Nanobody designs against a Myxococcales clan AA aspartic protease

The binder covers a surface made mostly of loops, with a few strand residues and a little helix, where hydrophobic and aromatic side chains lie among acidic ones. The target is a clan AA aspartic protease from a Myxococcales bacterium, possibly one domain of it, and the binder is a 119-residue nanobody. All structures and outcomes here are computer predictions, and none is measured.

Target sequence: MKRFATSFDPDGELIVVEGRIAGPRGSSGGRLVLDTGAAMTTITPELAELLGYSAREGLRRTRVHTALGSEEGYLLEVAELMALGTVLQRFRVHVFDLGYDDIDGLVGLSFLRRLNYEIRSAEYRVLVEPVARATA

Starting nanobody: QVQLVESGGGLVQAGGSLRLSCAASGYTSRLYAMGWYRQAPGKERELVAGITRKSGSPYYADSVKGRFTISRDNAKNTVYLQMNSLKPEDTAVYYCAATLSLSLSTIYWGQGTQVTVSS

The two are predicted to dock like this:
């Protein structure tokens, strides 16, 4: 069975993978944290605006609760999200500020539950099995 | 590692004002949010106010809205809490808190500063 594989920085504090997100003004690459502790996949407001989205294009306003209060954001359907060798169309993400200047988003369980994946810590790699296609 | 040092606590009469300061040092380049908790004797520690690095809308507990103002100086890695119209029920130890991101559960704590409001 062929697997998609991608490496992550052995010295990094976070597992960062490359993604690509599409919107009305085209597509953009993005640095995404692989985060199995996050329920929803998230992108920053800056990336959403670069792609041609704003809160007005959002499905609804949202609020995320934190140890130091809450942050407002919105739920957004992006045209396409590609990460970990997988492409999803019309995919829902949260949009809110993550507080990192060098991170464009999080890949959360909303995306990851669509995959079989392994985090190979000693090899500094993520292995992902291809999404099975429906067959007759 | 992040170290937080509070100052500005003390004794004040009801209706008075105090300004708390909290300076962060150490690994401060990734400080996302800073804020203040308080704990009165025999009570649970409670969130009072919080502010993010990008100065989004500050958070305030309902009990302090309109009386307290949080602000942040990112160049100095310092957060301030201006406390006006103080009441005896504001008496507590006030703790500075900081976190590195919204998704991380690690909270860095200061040692606390006592605020006492007398009638």

Numbering is sequential along each chain, without an antibody scheme. Each design makes one swap in the parent sequence, the best so far, and is compared with it. The first parent is the starting nanobody, which cannot be placed reliably on the target.

1. Changing threonine 99 to phenylalanine in CDR3 is predicted to be harmful. An aromatic ring replaces a small polar side chain, but neither version docks convincingly, so no contact explains the loss.

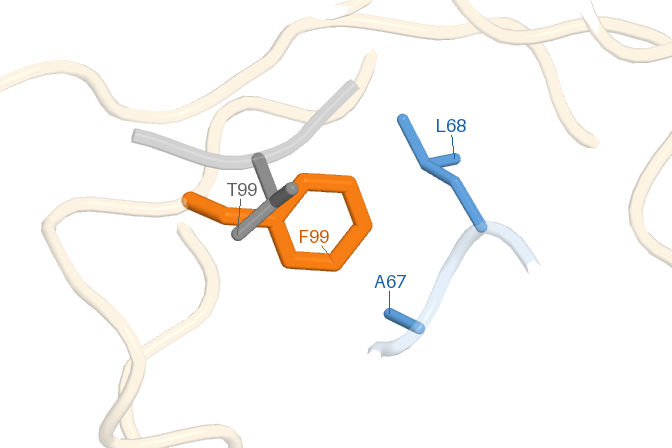
Threonine 99 to phenylalanine near target Ala67 and Leu68, with the old side chain gray, the new one orange and target residues blue. In every panel, a dashed line is a polar contact in that particular model; only those that persist from model to model count as bonds in the text.

2. In CDR1, alanine 33 to phenylalanine is computed to be unfavorable. The pose is uncertain before and after. The ring may be too bulky here, although no contact confirms this.

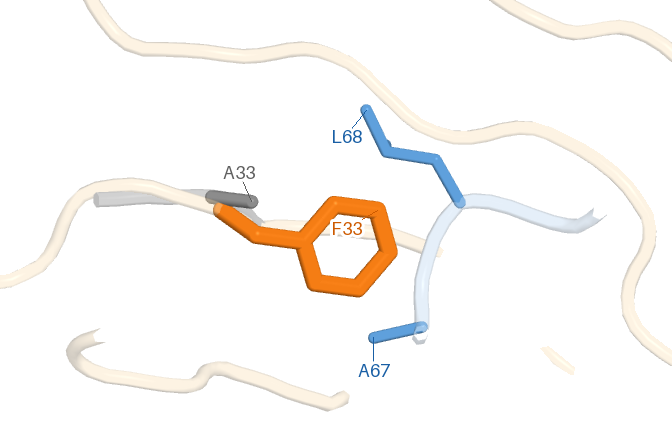
Alanine 33 to phenylalanine near target Ala67 and Leu68, with the old binder laid onto the new pose.

3. Swapping tyrosine 59 to asparagine in CDR2 is predicted to be harmless, without benefit. The binder still has no settled position, so the role of the ring remains unclear.

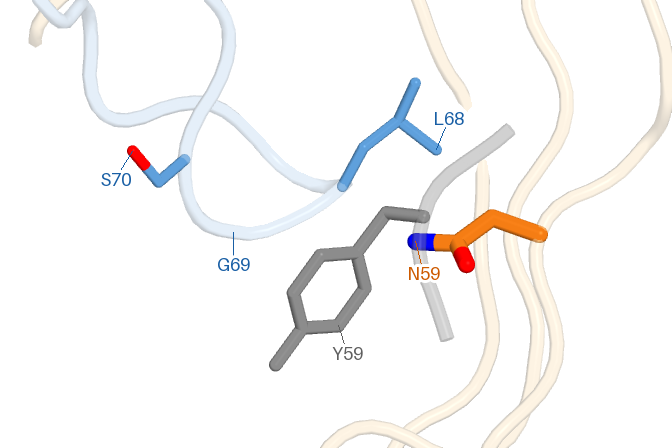
Tyrosine 59 to asparagine near target Leu68, Gly69 and Ser70.

4. Alanine 33 to methionine is computed to be neutral. This flexible CDR1 side chain may be easier to accommodate than phenylalanine, but the placement stays unreliable. The parent is unchanged.

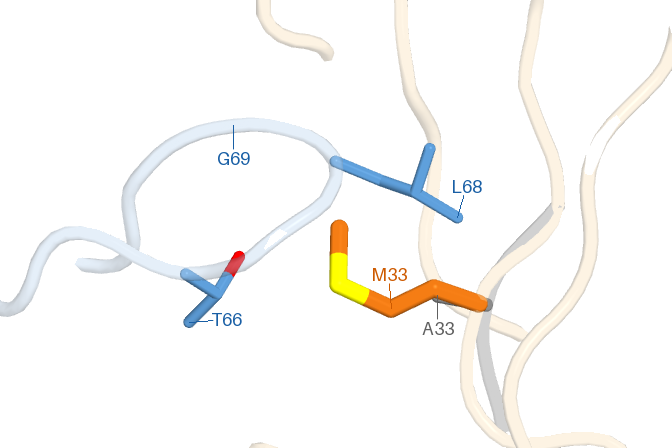
Alanine 33 to methionine near target Thr66, Leu68 and Gly69, with the old binder laid onto the new pose.

5. With tyrosine 32 to tryptophan in CDR1, the design is about level by the score. Tyrosine has no dependable contacts, whereas Trp32 rests against target Thr66, Phe96 and Leu98 and hydrogen-bonds to the Leu98 backbone. These contacts bring no overall gain, and the swap is dropped.

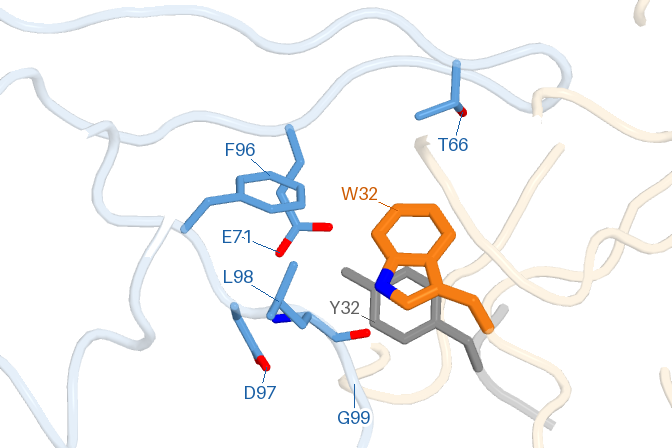
Tyrosine 32 to tryptophan among target Thr66, Glu71, Phe96, Asp97, Leu98 and Gly99.

6. Tyrosine 32 to arginine also leaves predicted binding about the same. Arg32 forms a salt bridge with target Glu71 and lies against Phe96. The site seems to offer both polar and hydrophobic partners, but tyrosine stays in the parent.

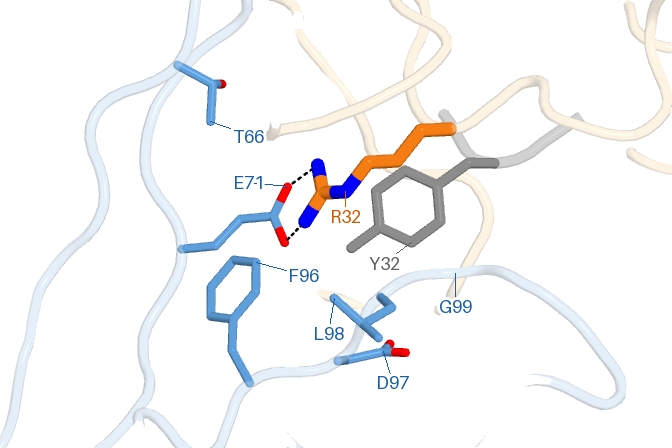
Tyrosine 32 to arginine among target Thr66, Glu71, Phe96, Asp97, Leu98 and Gly99.

7. Changing serine 101 to methionine in CDR3 is predicted to boost binding. Where the serine version has no settled pose, Met101 nestles against target Leu14 and Tyr100. Its long, nonpolar side chain probably helps anchor the loop on this hydrophobic patch. This design becomes the parent sequence.

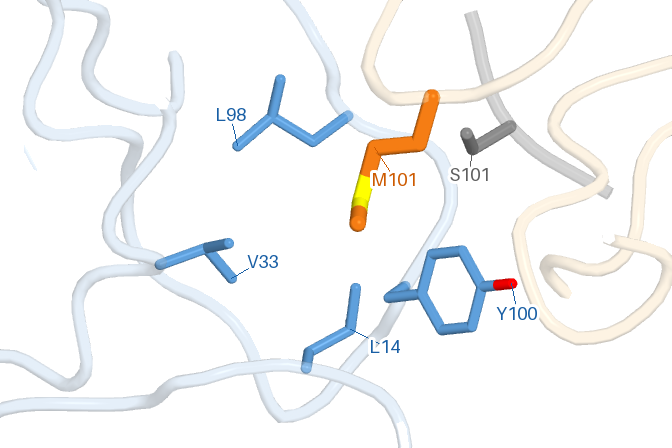
Serine 101 to methionine near target Leu14, Val33, Leu98 and Tyr100.

8. Alanine 98 to glycine in CDR3 is inferior by the score. Alanine grazes target Ala67, while glycine grazes Leu68 in a shifted pose. Binder Tyr27 gains contact with target Glu13, and binder Arg30 with target Tyr100. However, binder Ser29 leaves target Glu13, Tyr32 loses its hydrogen bond to target Glu71, and Tyr37 stops packing against target Ala67. Glycine may loosen the base of the loop.

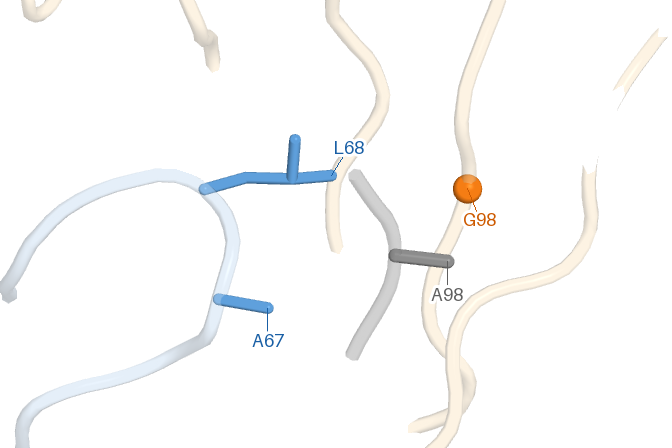
Alanine 98 to glycine near target Ala67 and Leu68.

9. Glycine 35 to serine in CDR1 is computed to be strongly favorable. Glycine only brushes target Ala67, but the serine hydroxyl hydrogen-bonds to its backbone, plausibly fixing that loop against the binder. Elsewhere, binder Arg30 gains packing with target Tyr100 and a salt bridge with target Asp102. Binder Ser29 loses a backbone hydrogen bond to target Tyr100, and Met101 leaves target Leu14. Ser35 joins Met101 in the parent.

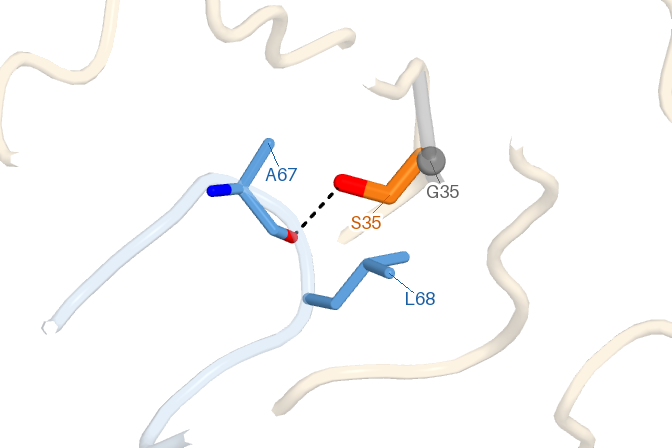
Glycine 35 to serine near target Ala67 and Leu68.

10. Swapping leucine 31 to glutamine in CDR1 is predicted to diminish binding sharply. Both residues make a backbone hydrogen bond to target Tyr100, and glutamine adds a hydrogen bond to target Glu13. The contacts do not explain the loss; leucine may help shape its own loop.

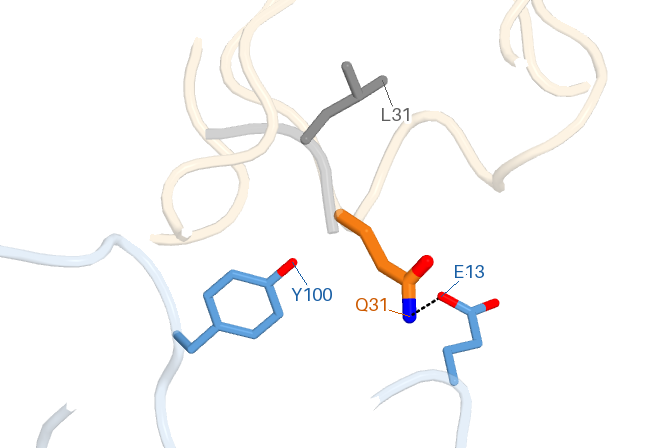
Leucine 31 to glutamine near target Glu13 and Tyr100.

11. In CDR2, arginine 53 to leucine is predicted to be harmless. Arginine packs against target Tyr100 and hydrogen-bonds to it, while leucine only skims target Gly99 and Tyr100. The arginine contacts therefore seem dispensable, but with no gain the parent stands.

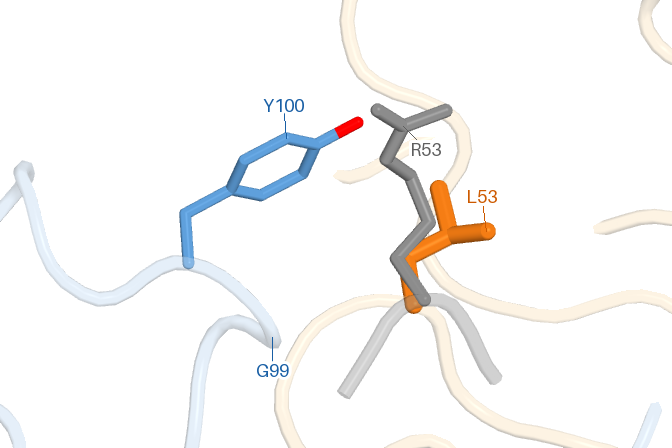
Arginine 53 to leucine near target Gly99 and Tyr100.

12. Arginine 53 to glutamine is superior by the score. Gln53 keeps the packing against target Tyr100 without the hydrogen bond, and binder Leu102 gains contact with target Val33. A shorter polar side chain that still reaches the ring may let the binder sit better, though the contacts explain this only partly. The swap is carried into the parent.

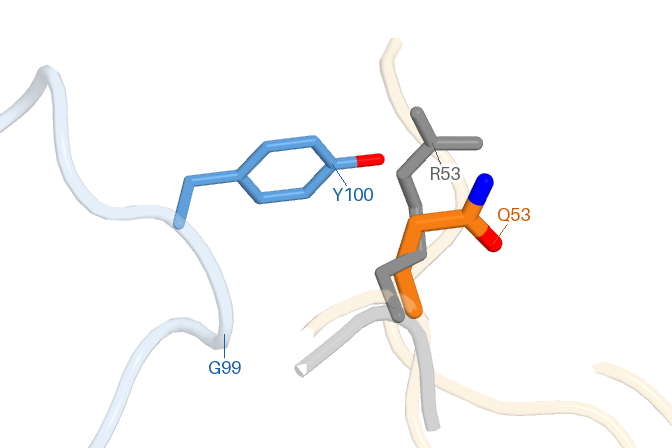
Arginine 53 to glutamine near target Gly99 and Tyr100.

13. Alanine 33 to tryptophan is predicted to be very harmful. In the parent, this CDR1 methyl group fits against target Leu68; with tryptophan, the binder no longer docks reliably. Together with the phenylalanine result, this suggests too little room for a rigid ring.

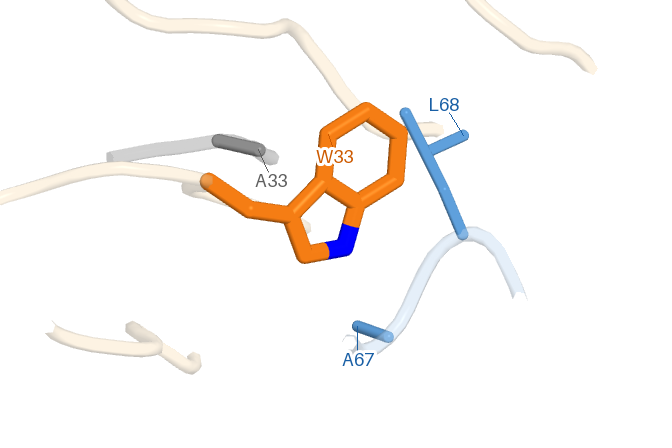
Alanine 33 to tryptophan near target Ala67 and Leu68.

14. Changing leucine 102 to alanine in CDR3 is computed to be unfavorable. Leucine sits among target Leu14, Val33, Asp35 and Leu106, whereas alanine makes only faint contact with Leu14 and Asp35. The shorter side chain probably leaves a largely hydrophobic pocket underfilled.

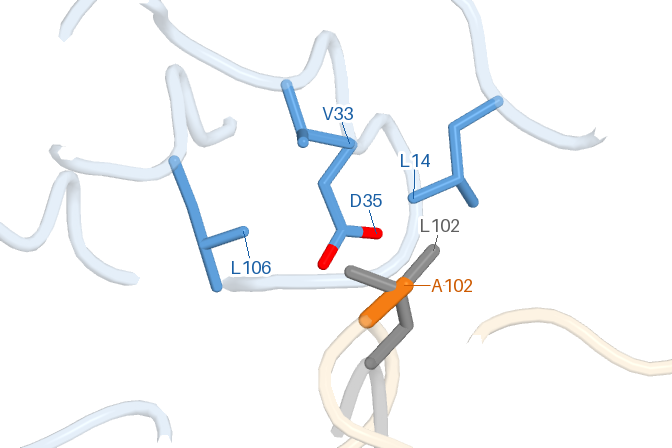
Leucine 102 to alanine among target Leu14, Val33, Asp35 and Leu106.

15. Threonine 99 to valine in CDR3 is far inferior by the score. Threonine lies against target Thr66 and hydrogen-bonds to the backbone of target Ala67. Valine packs against both but cannot make that bond, and a new contact between binder Thr52 and target Leu68 does not compensate. The two side chains are similar in shape, so the hydroxyl, which phenylalanine also lacks, is probably what matters.

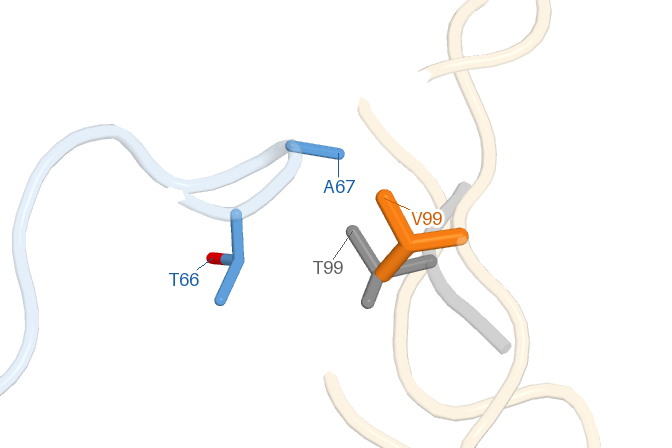
Threonine 99 to valine near target Thr66 and Ala67.

16. Serine 29 to histidine in CDR1 is computed to make little difference. A glancing contact with target Leu14 gives way to packing against target Glu13. The position appears peripheral, and the parent keeps serine.

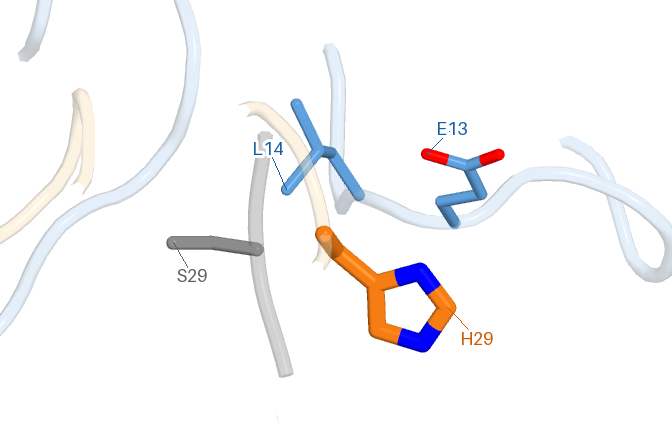
Serine 29 to histidine near target Glu13 and Leu14.

17. Swapping arginine 30 to asparagine in CDR1 is predicted to diminish binding. Arginine stretches along target Leu14 and Tyr100 and forms a salt bridge with target Asp102. Asparagine loses the bridge and scarcely reaches the other two, so length and charge may both count. Binder Ser29 gains contacts with target Glu13 and Tyr100, and Met101 with target Leu106, without making up the loss.

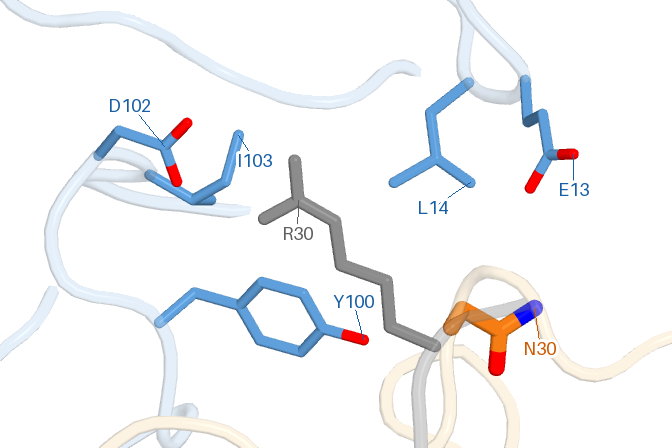
Arginine 30 to asparagine near target Glu13, Leu14, Tyr100, Asp102 and Ile103.

18. Isoleucine 51 to lysine in CDR2 is predicted to be harmless, with no advantage. Either side chain only grazes target Leu68, and the added charge finds no partner on the target. The parent is retained.

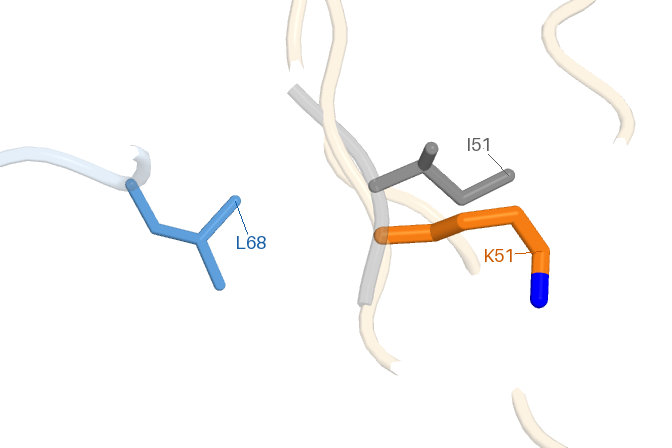
Isoleucine 51 to lysine near target Leu68.

The best overall is design 12, which combines serine 101 to methionine, glycine 35 to serine and arginine 53 to glutamine. It is far superior to the start by the score, and its interface is predicted with confidence.

Final nanobody: QVQLVESGGGLVQAGGSLRLSCAASGYTSRLYAMSWYRQAPGKERELVAGITQKSGSPYYADSVKGRFTISRDNAKNTVYLQMNSLKPEDTAVYYCAATLMLSLSTIYWGQGTQVTVSS

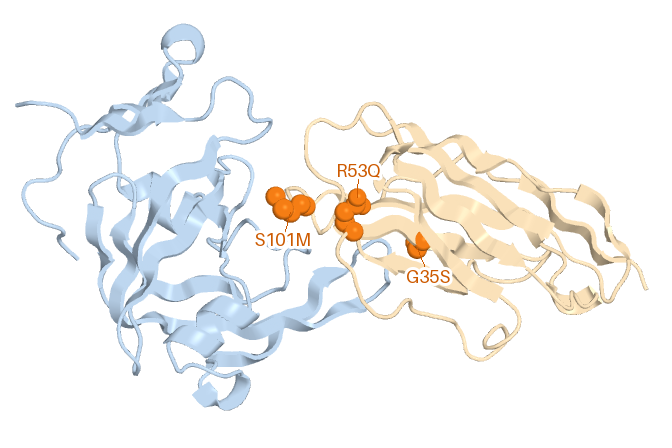
The whole final complex, with the target pale blue, the binder pale orange and the side chains that differ from the start as orange spheres.

Against this target, the predictions favor hydroxyl groups directed at the backbone of target Ala67. Binder Ser35, Thr99 and framework Tyr37 all hydrogen-bond to it, and the swaps at 35 and 99 suggest that these bonds matter greatly. Next door, target Leu68 meets binder Ala33 and framework Leu47.

The predictions also favor sizeable nonpolar side chains in CDR3. Met101 ends up against target Leu98, Tyr100 and Ile103, and Leu102 fills the pocket by target Leu14, Val33 and Leu106. Binder Leu104 covers target Phe96, and Ile107 covers target Thr66 and Ala67, though neither is varied here.

Around target Tyr100, the preferred binder residues are a long, positive arginine at 30, which also reaches target Asp102, leucine at 31 and glutamine at 53. Binder Tyr32 packs near target Phe96 and hydrogen-bonds to target Glu71, while the untested Lys54 forms salt bridges with target Glu46 and Asp97. Binder positions 29 and 51 tolerate the swaps tried.

The changes to avoid, by these predictions, are aromatic rings at binder position 33, loss of the hydroxyl at 99, glycine at 98, glutamine at 31, and shorter side chains at 30 or 102.